# Side-chain swaps in a minibinder against LytR

The target is the HTH LytTR-type domain of the sensory transduction protein LytR from Staphylococcus saprophyticus subsp. saprophyticus.

Target sequence: LPIEVNERIHIINLDDIIAVSVNNGITTINTTLDDFETSEPLSHYEKKIETQNFMRIHRATLINKSHIQTIEHWFNYTYQLTMTNQLRFQVSRSYMKTFKQMMGL

Starting binder sequence: SIDELRAKIAYLQRVAAVAMEKAQEQNDGAAANVVDAFRDALQDLHRRLEQQGGDEGVREEIQRMIQRMAAAMLDLLGHFPEVRRLVREFLQ

Backbone model:
């Protein structure tokens, strides 16, 4: 996956990508080595990441399922995920059915 | 009472609003995701209180869930100093 930051293009293996999330127009790509901030929307990375290992869990969040460390129940019958880098993400209600199917839950 | 639980839920909803503001200021997408999850859970809890809060067992469960949500806010969002302060005040 090419990631452009400050006029430099980083080539990052998909297996090293943990999560892609957007907040306030800034996209953060969390990897096993570094985190990158870009101005490209989530859909840009979704199109470039054509693999079944990535799934959208929130309108603003993609995660790599191979980096899910634990899945715990949240207060409203949804899930909290802990990733291999210890970041925590929530599966929103509208994504729960697809998430459970993909994970065999 | 129902009024007391209503006020506690409203307080945590305000803490979530402060947390979202801080997450946006620092471009913290993971924190923003967590805050959205708290907002959804608090909205569900509010709805349950309004629909079923006449039942004492339901009120007791809601009270326990409010305490657990506050503790979870401190754990997940307490790295924001203002959020940490507000949640600690609530738990006292």
């Amino acid at each position: 996956l090419p990631i452009e930051v400050n006029e430099r293009i980083h080539i990052i293996n998909l297996d090293d990508i943990i999560a892609v999330s957007v907040n306030n127009g800034i996209t953060t790509i969390n990897t096993t080595l570094d985190d990158f901030e870009t101005s490209e929307p989530l859909s840009h990375y979704e199109k470039k990441i054509e693999t079944q290992n990535f799934m959208r869990i929130h309108r603003a969040t993609l995660i790599n399922k191979s980096h899910i460390q634990t899945i715990e129940h949240w207060f409203n019958y949804t899930y909290q995920l802990t990733m291999t880098n210890q970041l925590r993400f929530q599966v929103s209600r509208s994504y729960m059915k697809t998430f459970k199917q993909m994970m065999g839950l | 009472s129902i009024d007391e639980l209503r006020a506690k839920i409203a307080y945590l909803q305000r803490v979530a609003a402060v947390a979202m503001e801080k997450a946006q200021e620092q471009n913290d997408g993971a924190a923003a995701n967590v805050v959205d999850a708290f907002r959804d859970a608090l909205q569900d809890l509010h709805r349950r209180l309004e629909q079923q809060g006449g039942d004492e067992g339901v009120r007791e469960e809601i009270q326990r869930m409010i305490q657990r949500m506050a503790a979870a806010m401190l754990d997940l969002l307490g790295h924001f100093p203002e959020v940490r302060r507000l949640v600690r005040e609530f738990l006292q």

Nothing here is measured in an assay: every structure and every change in binding is a model's prediction.

## A30S, V34I and L76N

In the binder's helix 2, A30 rests against target F89, and V34 grazes target R88 and Q90. In helix 3, L76 leans on target W74 and R88.

After A30S, V34I and L76N, predicted affinity for the target is higher. S30 keeps the F89 contact and hydrogen-bonds to the target backbone at R88, I34 settles against R88, and N76 hydrogen-bonds to target Q80 and R88. Binder A37 loses a backbone hydrogen bond to target W74. The new polar pairings may explain the gain, though no swap can yet be credited alone. This variant becomes the parent, the design on which further swaps are made.

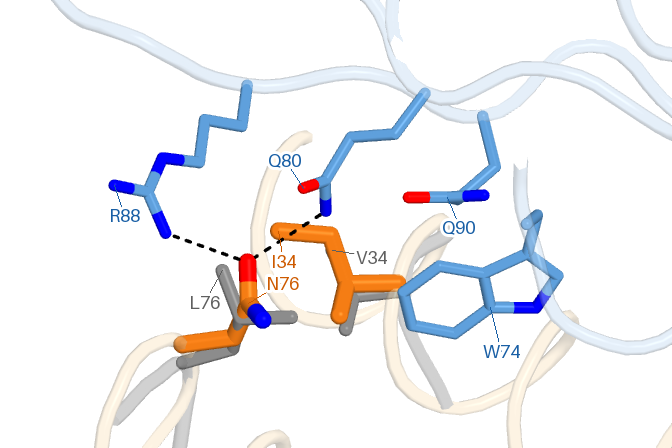
L76N and V34I, with old side chains gray, new ones orange, and target W74, Q80, R88 and Q90 blue. In every panel, a dashed line is a polar contact in that particular model; some don't hold up in repeat predictions, and the text doesn't count them.

## D28T, A37L and R68I

Binder loop residue D28 skims target N23, A37 in helix 2 sits against target W74 and Q90, and R68 in helix 3 lies on target F75.

Predicted affinity after these swaps stands far below the parent's. The model cannot place the binder reliably, so there are no new contacts to read. Leucine may be too bulky for the space at 37, but the effects cannot be separated.

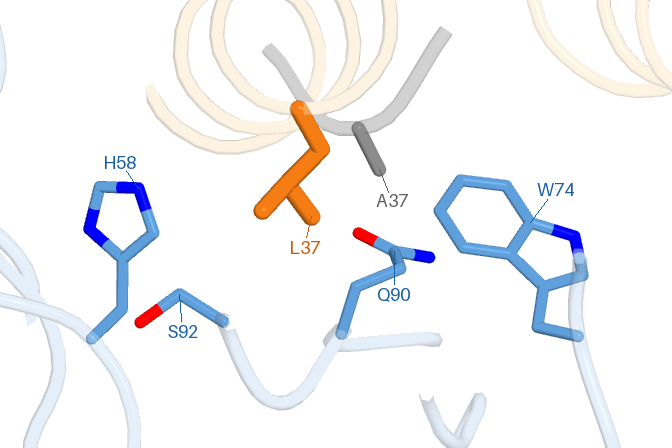
A37L with target H58, W74, Q90 and S92.

## N76L

This swap restores leucine at binder position 76, where asparagine hydrogen-bonds to target Q80 and R88.

Judged against the parent, the variant's modelled hold is looser. Leucine touches target W74, Q80 and R88, and binder Q24 gains contact with target N24, but the hydrogen bonds at 76 disappear. This polar patch seems to reward an amide partner more than hydrocarbon packing, so asparagine stays.

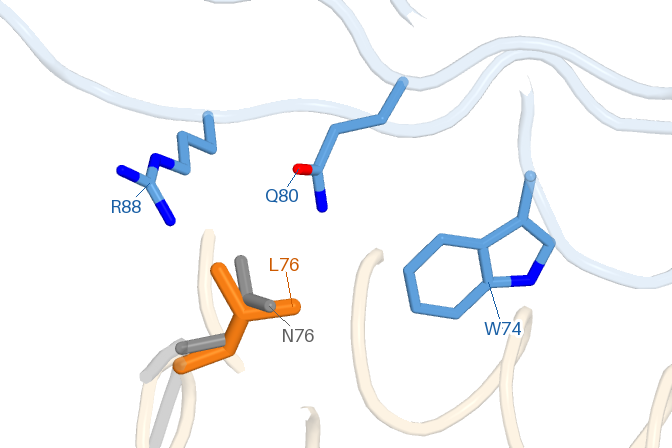
N76L beside target W74, Q80 and R88.

## Q24L and A32N

Binder Q24 in helix 1 brushes target N23 and N24, while A32 in helix 2 just reaches N23.

The affinity prediction for Q24L with A32N shows no real departure from the parent. L24 remains peripheral. Binder N32 hydrogen-bonds to target N23, and binder N27 to target N23 and E37, while S30 loses contact with target F89. The added bonds may merely replace bonds to water. Neither swap is kept.

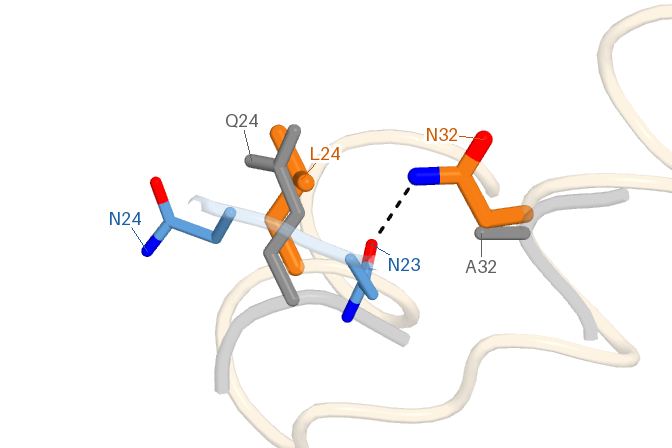
A32N and Q24L near target N23 and N24.

## M65Q and N76L

Both sites lie in binder helix 3, where M65 presses on target F75 and N76 bonds to target Q80 and R88.

The pair leaves the binder's predicted hold looser than the parent's. Q65 hardly reaches F75, and leucine again trades hydrogen bonds for packing. Binder Q24 gains contact with target N24, and N33 a hydrogen bond to target T61. Since N76L alone already causes a decline, M65Q need not be at fault. Both are dropped.

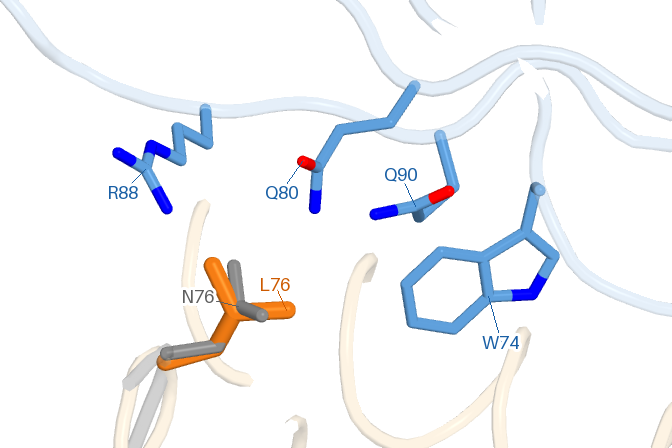
N76L among target W74, Q80, R88 and Q90.

## R68K

Binder R68, lying against target F75, becomes lysine, another long, positive residue.

After R68K, computed affinity is about the same. Lysine keeps the F75 contact, probably because either residue can lay its hydrocarbon stem along the ring. The parent retains arginine.

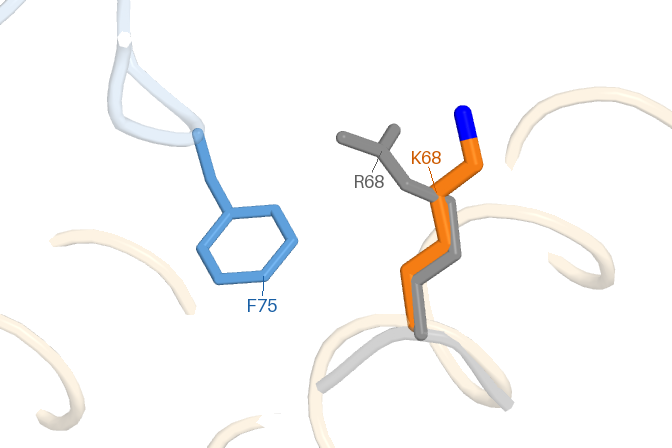
R68K next to target F75.

## A37G and R68E

A37G removes the binder methyl group that meets target W74 and Q90, and R68E reverses the charge beside target F75.

Predicted affinity after these swaps stands above the parent's. G37 only grazes W74 and Q90, while E68 still lies on F75. Binder I34 gains contact with target F89, and A72 with target W74; binder N33 stops packing against Q90, and M65 against F75. Less bulk at 37 may let the helices settle differently, though this variant isolates neither swap. Both pass into the new parent.

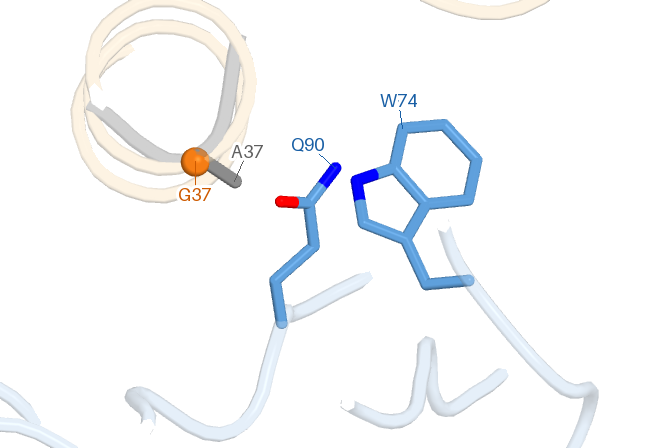
A37G facing target W74 and Q90.

## D44A

D44 in binder helix 2 hydrogen-bonds to the target's own N76 and forms a salt bridge with target R93. Alanine removes its carboxylate.

Judged against the parent, the D44A variant's predicted hold is firmer. A44 loses those interactions and only brushes target N76, so the contacts do not explain the gain. Perhaps stripping water from the carboxylate costs more than its partners repay. This variant becomes the parent.

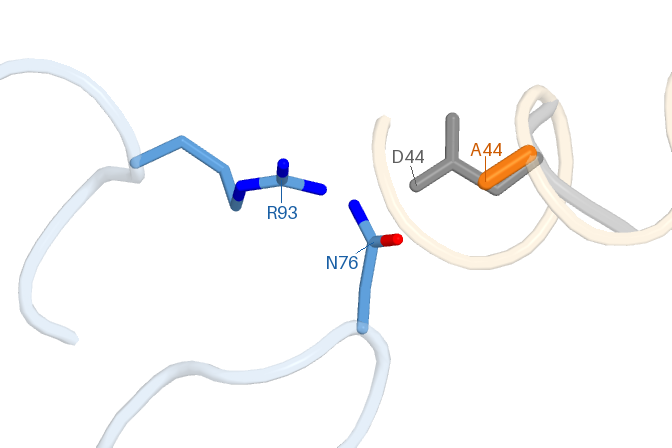
D44A with target N76 and R93.

## N27R and E68R

Binder loop residue N27 lightly touches target N23, I26, T28 and E37, while E68 rests on target F75.

For N27R with E68R, the affinity forecast is essentially unchanged from the parent. R27 lies against I26 and forms a salt bridge with E37, and R68 keeps the F75 contact. The cost of immobilizing a flexible arginine may cancel the bridge's benefit. Neither swap is carried forward.

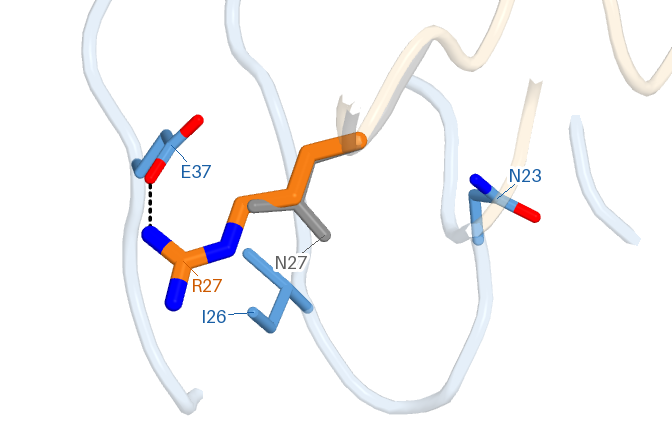
N27R near target N23, I26 and E37.

## E68I

Here binder E68, in contact with target F75, gives way to a branched, uncharged side chain.

E68I leaves the modelled hold much as it was. Isoleucine also rests on F75, while binder R39 comes close to the like-charged target R59. Position 68 appears tolerant, which points toward position 37 in the earlier A37G gain and possibly the A37L loss. The parent keeps glutamate.

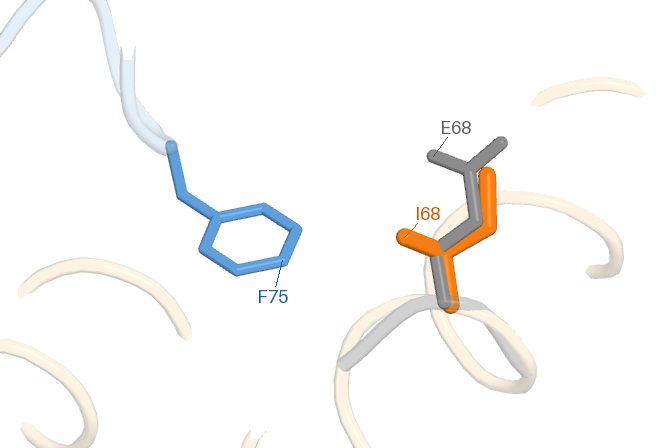
E68I beside target F75.

## M69V

M69 in binder helix 3 also meets target F75. Valine is shorter but still hydrophobic.

After M69V, expected affinity is about the same. Valine maintains the contact, and binder A41 now touches F75 too. A smaller nonpolar group apparently covers the ring adequately. The parent is unchanged.

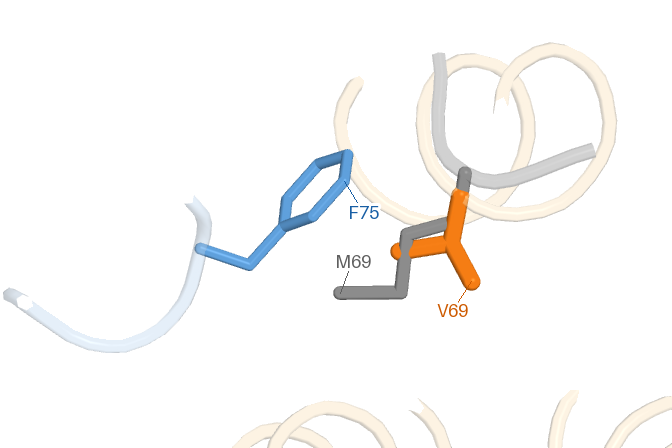
M69V alongside target F75.

## N33Y and A41Q

In binder helix 2, N33 sits against target F89 and hydrogen-bonds to the backbone of target Q90. A41 skims target F75 and N76.

Computed affinity after N33Y and A41Q stands far below the parent's, and no trustworthy bound arrangement emerges. Tyrosine probably cannot reproduce asparagine's close approach to the target strand, though glutamine could also crowd position 41. Both swaps are discarded.

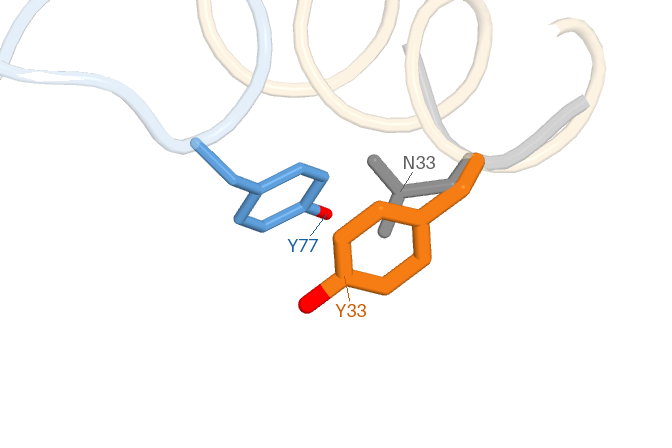
N33Y with target Y77, the old binder laid onto the new pose.

## N76Q

Binder N76 hydrogen-bonds to target Q80 and R88. Glutamine carries the same amide one carbon farther out.

Judged against the parent, this variant's predicted hold is looser. Q76 keeps the bond to Q80 and touches target W74 and R88, but no longer bonds to R88. Binder N27 and N33 gain hydrogen bonds to target T28 and T61 respectively, binder S30 meets target L87, and binder A72 leaves target F75. The amide's reach seems to matter as well as its polarity, and asparagine stays.

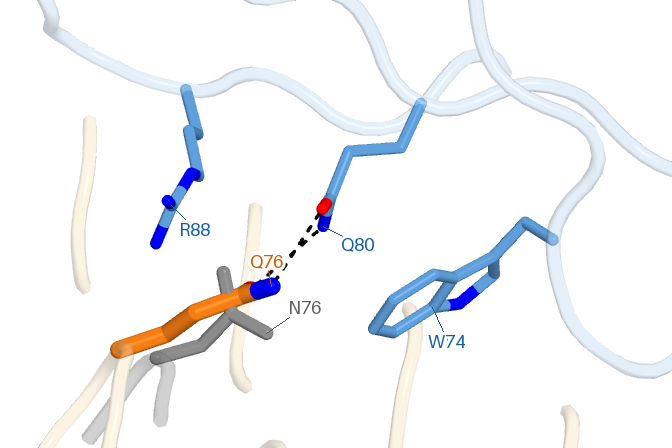
N76Q among target W74, Q80 and R88.

## N27Y, N33L and N76Y

Binder N27 hovers near target N23, I26, T28 and E37. N33 engages target F89 and the Q90 backbone, and binder N76 bonds to target Q80 and R88.

The affinity prediction for these swaps is a steep decline from the parent, with no dependable placement of the binder. Leucine's side chain cannot hydrogen-bond, and tyrosine is much larger than asparagine, so lost bonds and crowding are both plausible causes. None of the swaps can be singled out, and none is kept.

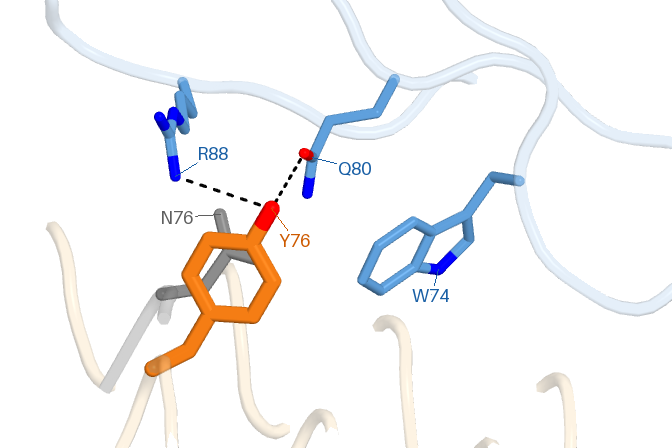
N76Y beside target W74, Q80 and R88.

## The resulting design

The best design is the D44A variant, which also carries A30S, V34I, A37G, R68E and L76N. It is predicted to bind far better than the start, with a confidently modelled interface.

Final binder sequence: SIDELRAKIAYLQRVAAVAMEKAQEQNDGSAANIVDGFRDALQALHRRLEQQGGDEGVREEIQRMIQEMAAAMLDNLGHFPEVRRLVREFLQ

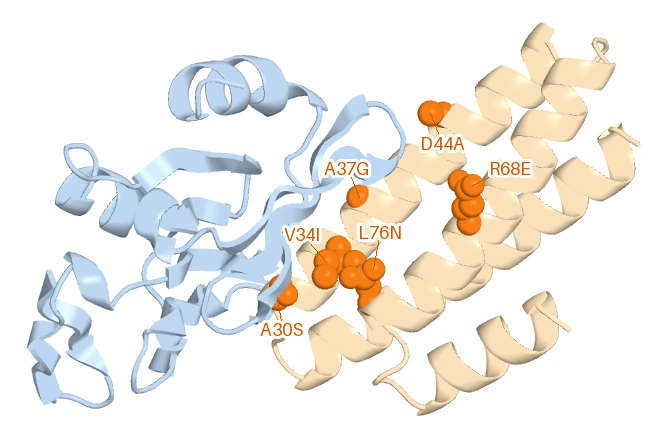
The final complex, with the target pale blue, the binder pale orange, and side chains that differ from the start as orange spheres.

## What this target wants from a binder

The predictions favor short polar side chains along the target strands bearing Q80 and R88 to Q90. The clearest case is asparagine at binder position 76, which outperforms leucine and glutamine. Binder S30 and N33 bond to the target backbone, while I34 lies against target R88 and D75 forms a salt bridge with it. Binder D36 bonds to target H58, and binder A23 and A32 meet target N23.

Target W74 and F75 appear to want nonpolar cover, supplied by binder F38, M69, A72 and the stem of residue 68, whose charge matters little. The predictions also favor alanine over aspartate at binder position 44 and, less certainly, glycine at 37.

They argue against bulk at binder position 37 and against replacing N33, although that evidence comes from combined swaps. Extra polar contacts around target N23 and E37 bring no predicted gain, whereas every variant that replaces the binder's N76 is predicted to bind less well.